The starting design is an 80-residue minibinder that rests its second and third helices against a response regulator receiver domain-containing protein from Nocardioides aurantiacus.

Target: MQTTAAMPTVEPSVGSRTVLIVDDVEESRDLLMWQLERDSQLHVIGQAADGQEAVARAAELQPDLVVLDLNMPRRDGLTTIPQLYNVAPRTRVVVLTSYNSQEALHAAADLGAVKCLLKGMRRADLLSALHRALGLAD

Starting design: RDRDRDRDGDRRDRREERRDERILRRYERRLDRRMGGFPREDRRKARIIYRDIARAIVRSGLEQRLENLLDLIEEYFRSR

Computed backbone of the complex, before any changes:
Amino acid sequence: MQTTAAMPTVEPSVGSRTVLIVDDVEESRDLLMWQLERDSQLHVIGQAADGQEAVARAAELQPDLVVLDLNMPRRDGLTTIPQLYNVAPRTRVVVLTSYNSQEALHAAADLGAVKCLLKGMRRADLLSALHRALGLAD
Amino acid sequence: RDRDRDRDGDRRDRREERRDERILRRYERRLDRRMGGFPREDRRKARIIYRDIARAIVRSGLEQRLENLLDLIEEYFRSR
């Protein structure tokens, strides 16, 4: 009998952090997932298309990091931030969005987002910012 | 007499918006050319990603980063 442990592809590497991606644009979410999957320190364990789904997934998955888009229909991205901390108190929220209202970005920081980033960053810069938000080495 | 300059602020905002749209169209055409060898479905998805992201880059005064966005999109579809 061959052991099933020969290909343990479901376990993240030592020191890796789990990530939930929240963005209502599927194609942009897929791009972000691809960017993060190439990094050995981050492991995407779920995605959500809106704030309600994000809260439910965060409660279930207890991610180390939520990457959250603010520009989502039906639920204001800003109101999602405190709800995420309520259900997943150890998570860290990074905003990664195409929305750049200075008032909204300040509000996100006031609500506990540890970093606010604009979509379209080079992969290396994005990963560096996420590692810093998690206290990982540059 | 120079009080009419206060109304020029509204015109400058419209001129900035038109400039932004010209930049956005120029880079979308560049994206289309770079994606020319890809399937129609991939070209359609690339435009969706571009339109989701590019406006914020331009409105933030970071249009020099648009080439990086095009590189990212093309690399993504090439790697699939």

On binder helix 2, Asp52 forms a salt bridge with target Lys119 and a hydrogen bond with target Ser28. On helix 3, Leu72, Glu75, Tyr76 and Ser79 cover the target's helical surface around Leu31 and Trp34. All structures and outcomes here are computed predictions, not measurements. Each variant is made from, and compared with, the best design so far, called the reference. Changes are always to the binder.

What happens on changing Ile53 to Val, Ser60 to Gln, Leu72 to Lys and Tyr76 to Ala? On the target, Ile53 touches Lys119, Ser60 hydrogen-bonds to Asn100, Leu72 meets Leu31 and Gln35, and Tyr76 covers Asp30, Leu31 and Trp34.

Result: A large predicted loss, with no reliable placement of the binder. Removing a ring and adding charge beside a hydrophobic patch are plausible causes, though neither is isolated.

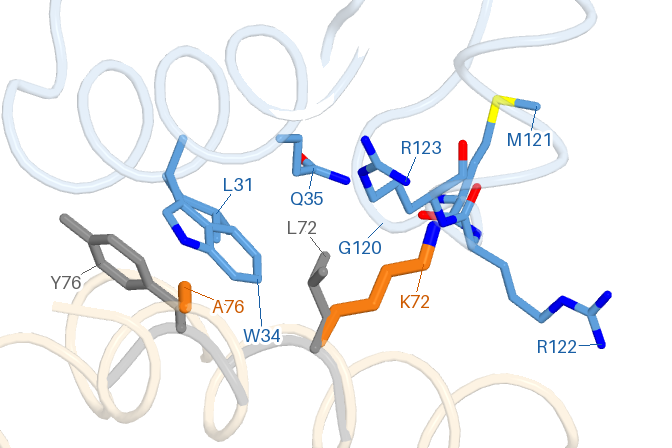
Leu72 to Lys and Tyr76 to Ala, overlaid on the earlier pose near target Leu31, Trp34 and Gln35, with old side chains gray, new ones orange and target residues blue. Here and below, any dashes link polar atoms that lie close in one sampled model; some don't hold up in repeat predictions, and the text doesn't count them.

Does Tyr76 to Phe matter, removing only the hydroxyl from the ring that lies against target Asp30, Leu31 and Trp34?

Result: The change is predicted to be harmless, and the reference stays. Phe keeps the same neighbors, suggesting that the hydroxyl adds little.

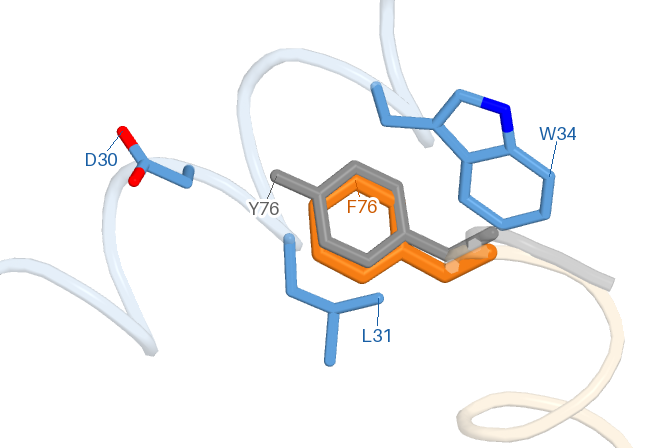
Tyr76 to Phe beside target Asp30, Leu31 and Trp34.

What about Arg25 to Glu, Lys45 to Leu, Ser60 to Asp and Leu62 to Asn? Arg25 has no lasting target contact, Lys45 lies against target Glu27, Ser60 bonds to target Asn100, and Leu62 grazes target Leu118.

Result: The variant scores far below the reference, and its position on the target is uncertain. Losing positive charge near acidic Glu27 may contribute, but the other changes cannot be excluded.

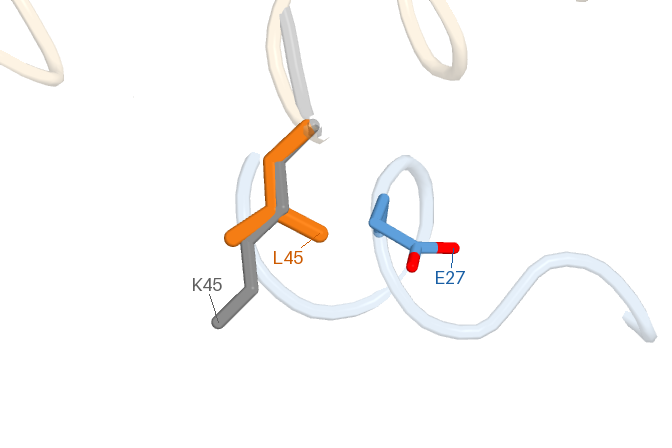
Lys45 to Leu, overlaid on the earlier pose beside target Glu27.

How do Asp8 to Arg, Ser60 to Asp and Leu62 to Tyr fare? Asp8 has no regular partner, Ser60 bonds to target Asn100, and Leu62 just reaches target Leu118.

Result: A predicted gain, and this becomes the reference. Arg8 and Tyr62 make no lasting contact, Asp60 only brushes Leu118, and binder Ala56 now meets target Tyr99. These contacts do not readily explain the gain, but the bond to Asn100 appears dispensable.

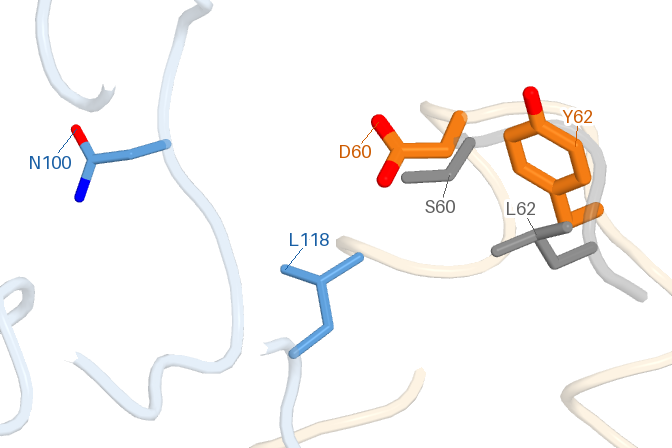
Ser60 to Asp and Leu62 to Tyr near target Asn100 and Leu118.

What does Tyr76 to His do, where the tyrosine now rests on target Leu31 and Trp34?

Result: It scores about level with the reference and is not kept. His touches both residues and target Asp30, while binder Ser79 loses its packing against Trp34. A smaller, more polar ring seems adequate here.

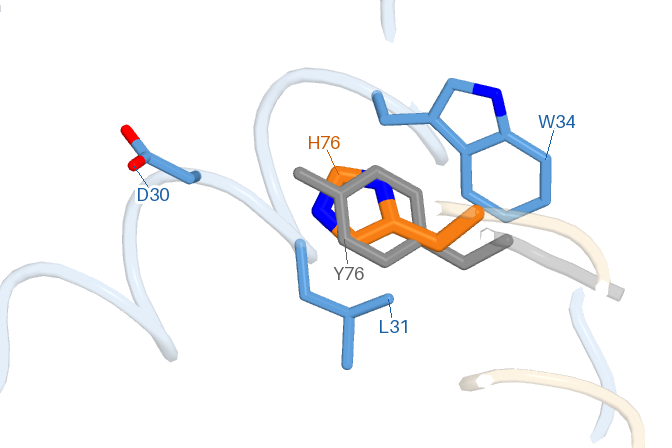
Tyr76 to His beside target Asp30, Leu31 and Trp34.

What follows from Arg7 to Glu, Ile48 to Met, Arg59 to Lys and Glu75 to Tyr? Arg7 grazes target Glu103, and the others lie against target Glu27, Tyr99 and Trp34, respectively.

Result: The set is predicted to be very harmful. Met48 and Tyr75 keep their partners, but Glu7 and Lys59 have none. Binder Ala56 also leaves Tyr99, Leu72 leaves target Gln35, and Ser79 loses its hydrogen bond to Trp34. Loosening along both helices may explain the loss.

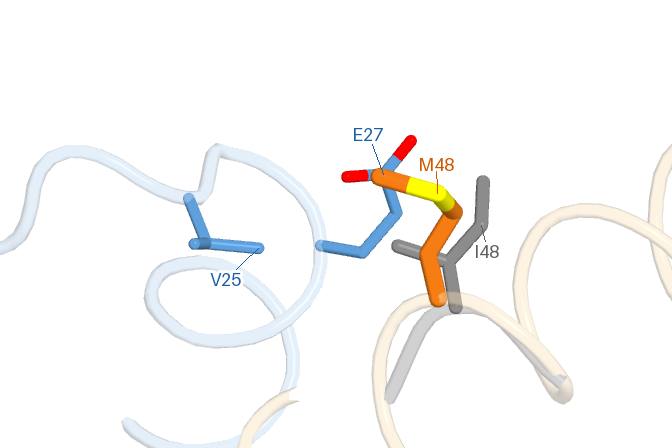
Ile48 to Met near target Val25 and Glu27.

How does the design respond to Arg7 to Tyr, Ile53 to Phe, Glu75 to Arg and Tyr76 to His? On the target, Arg7 brushes Glu103, Ile53 meets Lys119, Glu75 meets Trp34, and Tyr76 covers Leu31 and Trp34.

Result: It scores below the reference. Tyr7 makes no lasting contact, Arg75 and His76 keep their partners, and Phe53 reaches target Ser28, Leu31 and Gly120 as well as Lys119. The binder shifts, and its Ala56 leaves target Tyr99. The bulky Phe may act as a wedge, though it is not tested alone.

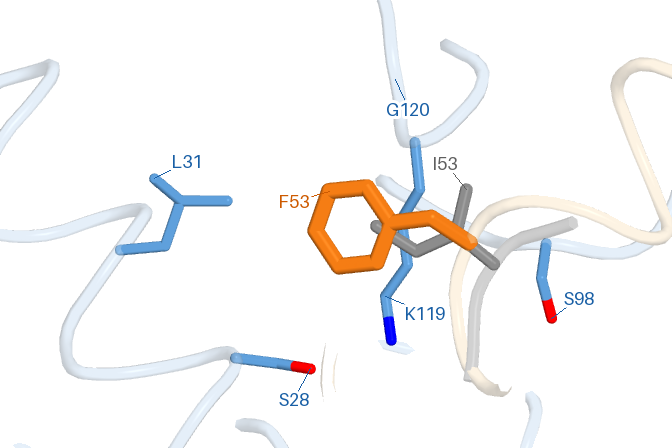
Ile53 to Phe among target Ser28, Leu31, Lys119 and Gly120.

What comes of Ile48 to Arg, Asp52 to Asn and Arg65 to Glu? Ile48 touches target Glu27 and Arg65 grazes target Leu118. Asp52 engages target Val25, Ser28 and Lys119, close to the like-charged Asp23.

Result: A large predicted loss. Arg48 gains a salt bridge to Glu27, and Glu65 has no partner. Asn52 keeps Val25 and Ser28 but, being neutral, gives up the salt bridge to Lys119. That bridge may outweigh both the new one and the relief of repulsion from Asp23, although the changes are not separated.

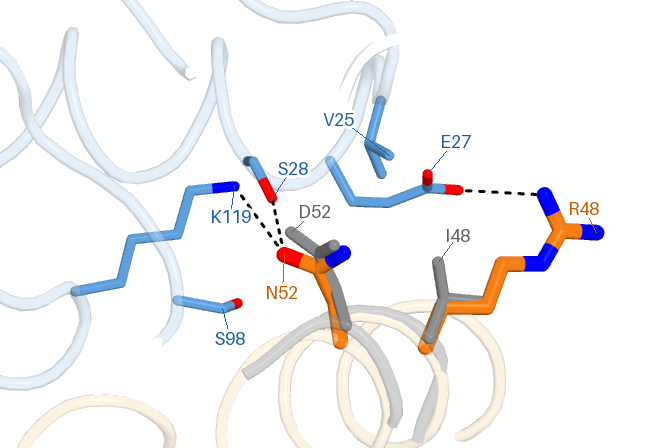
Asp52 to Asn and Ile48 to Arg near target Val25, Glu27, Ser28 and Lys119.

Does Asp6 to Gln make a difference, at a helix 1 position with no regular target contact?

Result: Neither a predicted gain nor a loss, so the reference stands. Gln6 also stays off the target. Binder Ala56 loses touch with target Tyr99 at no evident cost.

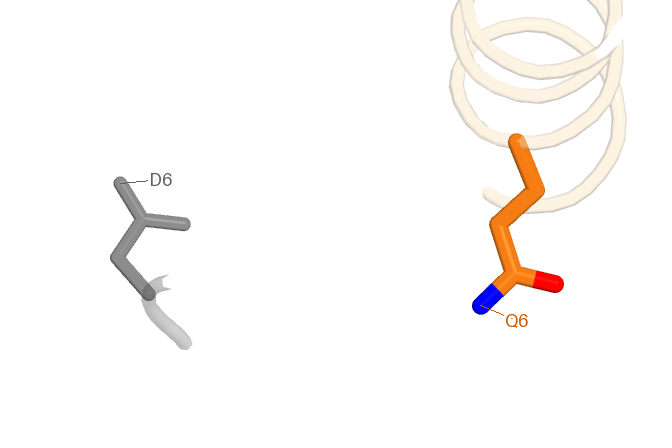
Asp6 to Gln, with the old binder overlaid on the new pose and no target residue near enough to draw.

What is the effect of Arg59 to Tyr, Tyr76 to Trp and Ser79 to Phe? Arg59 lies against target Tyr99, Tyr76 covers target Leu31 and Trp34, and Ser79 touches and hydrogen-bonds to Trp34.

Result: The variant falls far below the reference in the prediction. Trp76 covers target Asp30, Leu31 and Trp34, but Tyr59 only skims target Asn100 and Phe79 finds no stable partner. The lost contacts at 59 and 79 are a possible cause, as is the extra bulk at 76.

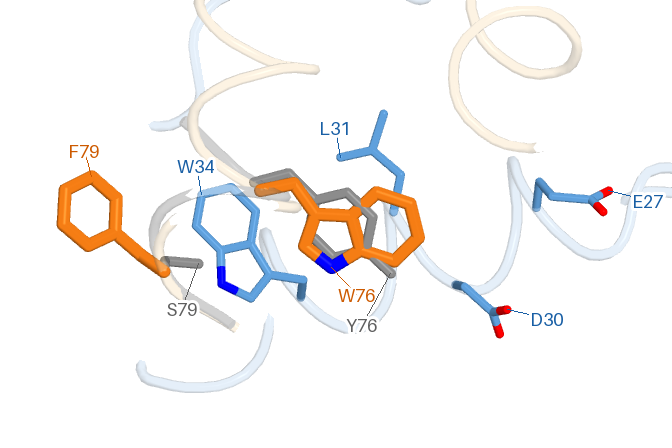
Tyr76 to Trp and Ser79 to Phe near target Asp30, Leu31 and Trp34.

Where do Arg7 to Tyr, Ala56 to Ser, Glu75 to Gln and Tyr76 to His lead? On the target, Arg7 grazes Glu103, Ala56 sits against Ser98 and Tyr99, Glu75 meets Trp34, and Tyr76 covers Leu31 and Trp34.

Result: To a large predicted loss. Tyr7 stays off the target, the others keep their partners, and His76 adds target Asp30, so the contacts do not explain it. His76 alone was predicted to be harmless, which points to the other changes or their combination.

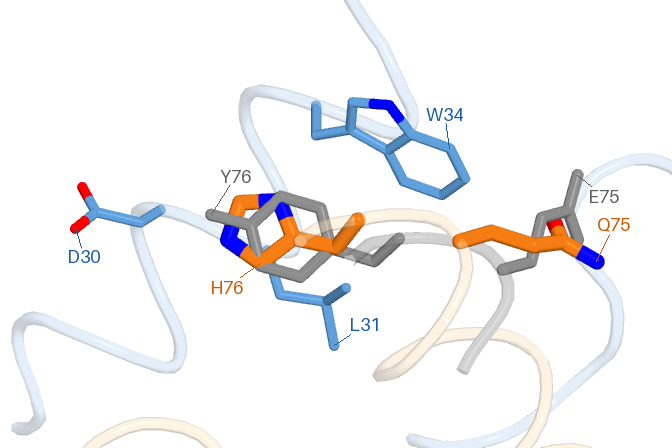
Tyr76 to His and Glu75 to Gln beside target Asp30, Leu31 and Trp34.

What about Ala56 to Gly, which removes the methyl group lying against target Ser98 and Tyr99?

Result: The change is predicted to be helpful and joins the reference. Gly56 only brushes those residues. Glycine usually costs helix stability, so the gain suggests that space is tight against this target loop and that even a methyl crowds it.

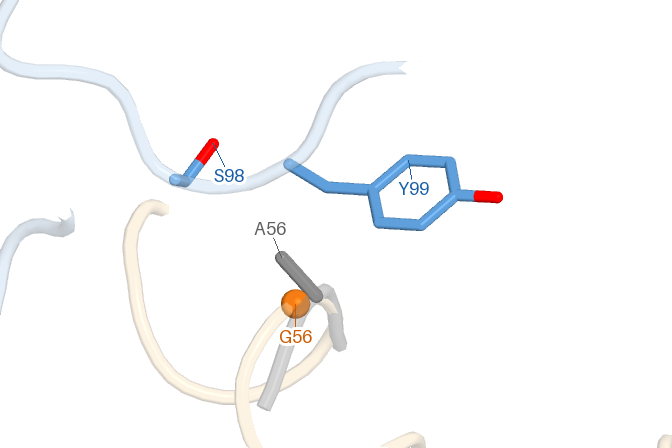
Ala56 to Gly beside target Ser98 and Tyr99.

How do Ile57 to Leu, Asp60 to Ser, Asn68 to Asp and Tyr76 to Phe compare? Ile57 skims target Ser98 and Lys119, and Asp60 now has no regular partner. Asn68 touches and hydrogen-bonds to target Arg122, while Tyr76 covers target Asp30, Leu31 and Trp34.

Result: The variant scores above the reference and replaces it. Leu57 makes a backbone-to-backbone hydrogen bond with Ser98, and Ser60 bonds to the backbone of target Asn100. Asp68 only grazes target Gly120 and Arg122, and Phe76 keeps the ring's contacts. Binder Tyr62 now meets target Leu118, and Leu72 reaches Gly120. Closer seating against the target's loops is a likely reason, though no single change can be credited.

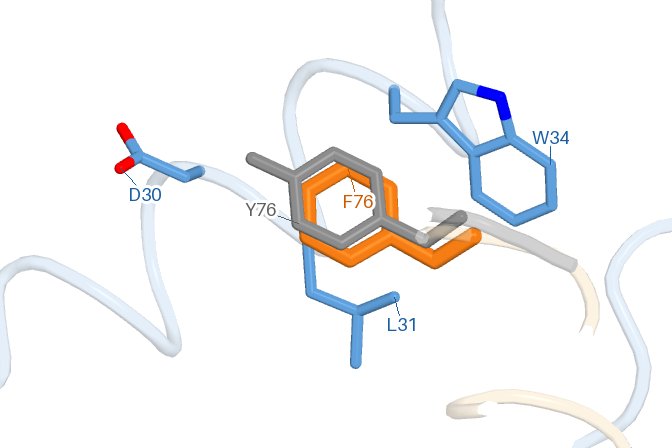
Tyr76 to Phe against target Asp30, Leu31 and Trp34.

What happens with Ser60 to Leu, Leu72 to Met and Glu75 to Ile? On the target, Ser60 bonds to the Asn100 backbone, Leu72 touches Leu31, Gln35 and Gly120, and Glu75 lies along Trp34.

Result: The variant scores about the same and is not kept. Leu60 rests on target Tyr99 and Leu118, Met72 keeps Leu31 and Gln35, and Ile75 keeps Trp34, although binder Ser79 stops packing there. New nonpolar contact may offset the lost hydrogen bond.

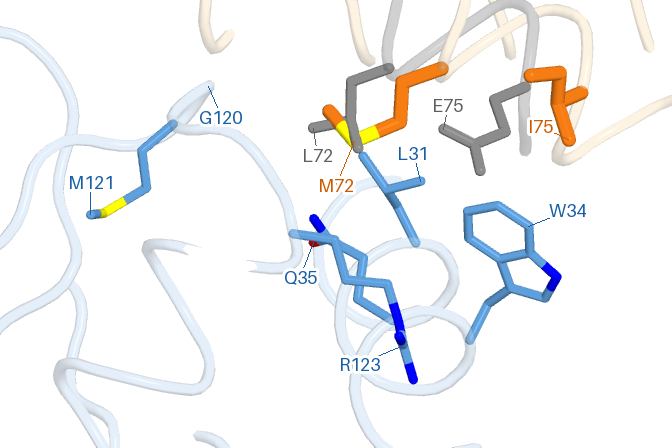
Leu72 to Met and Glu75 to Ile near target Leu31, Trp34, Gln35 and Gly120.

Does Phe76 to Tyr matter in this setting, returning a hydroxyl to the ring over target Asp30, Leu31 and Trp34?

Result: The change is predicted to be harmless, and Phe stays. The contacts are the same, so the earlier gain probably came from the changes that accompanied Phe76.

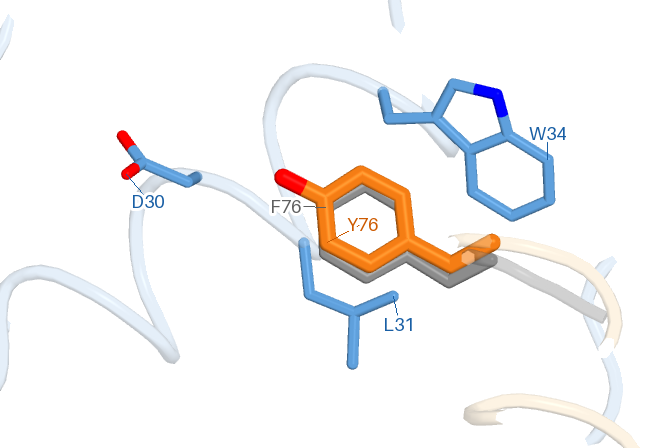
Phe76 to Tyr beside target Asp30, Leu31 and Trp34.

What do Asp52 to Trp, Gly56 to Phe, Ser60 to Val and Phe76 to Met bring? On the target, Asp52 engages Val25, Ser28 and Lys119, Gly56 brushes Ser98 and Tyr99, Ser60 bonds to Asn100, and Phe76 covers Asp30, Leu31 and Trp34.

Result: A large predicted loss, with no dependable model of the complex. Trp52 cannot form the salt bridge, and big rings at 52 and 56 probably keep helix 2 from seating, though the other changes may contribute.

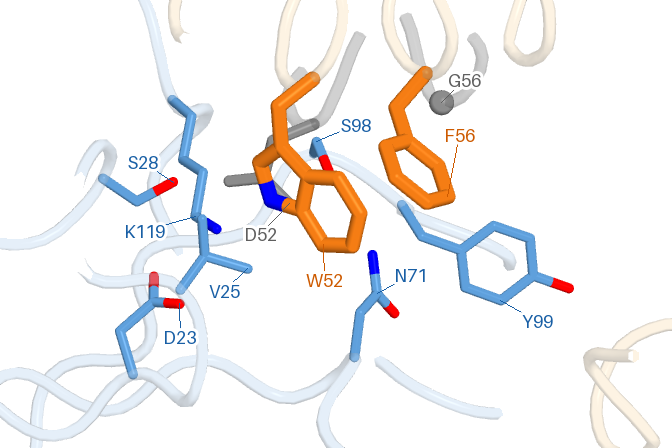
Asp52 to Trp and Gly56 to Phe near target Val25, Ser28, Ser98, Tyr99 and Lys119.

The best design overall carries Asp8 to Arg, Ala56 to Gly, Ile57 to Leu, Leu62 to Tyr, Asn68 to Asp and Tyr76 to Phe, with position 60 back at Ser. It scores far above the start, and its interface is predicted with confidence.

Final design: RDRDRDRRGDRRDRREERRDERILRRYERRLDRRMGGFPREDRRKARIIYRDIARGLVRSGYEQRLEDLLDLIEEFFRSR

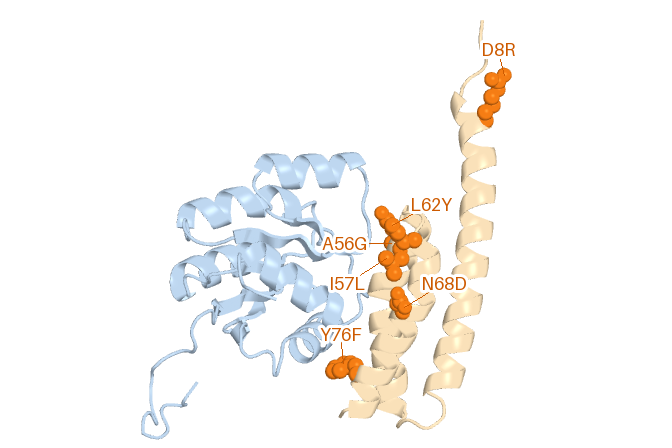
The whole final complex, with the target pale blue, the binder pale orange and side chains that differ from the start as orange spheres.

On binder helix 2, the predictions favor Asp52, whose carboxylate pairs with target Lys119 and Ser28, and Gly56 facing target Ser98 and Tyr99. That glycine is the only change with a predicted gain on its own. Around them, the favored design has Lys45, Ile48 and Ile49 against target Glu27, aliphatic Ile53 against Lys119, the Leu57 backbone bonded to Ser98, and Arg59 along Tyr99. Position 60 is tolerant, accepting Ser, Asp or Leu in the right setting.

On helix 3, they favor covering target Leu31 and Trp34 with a nonpolar Leu or Met at 72 and a ring at 76, whether Phe, Tyr or His, while a small Ser79 hydrogen-bonds to Trp34. What to avoid is less certain, because it is inferred from combined changes: losing the charge at 52, adding bulk at 52, 53, 56 or 79, replacing Arg59, and putting a charge at 72 while stripping the ring from 76.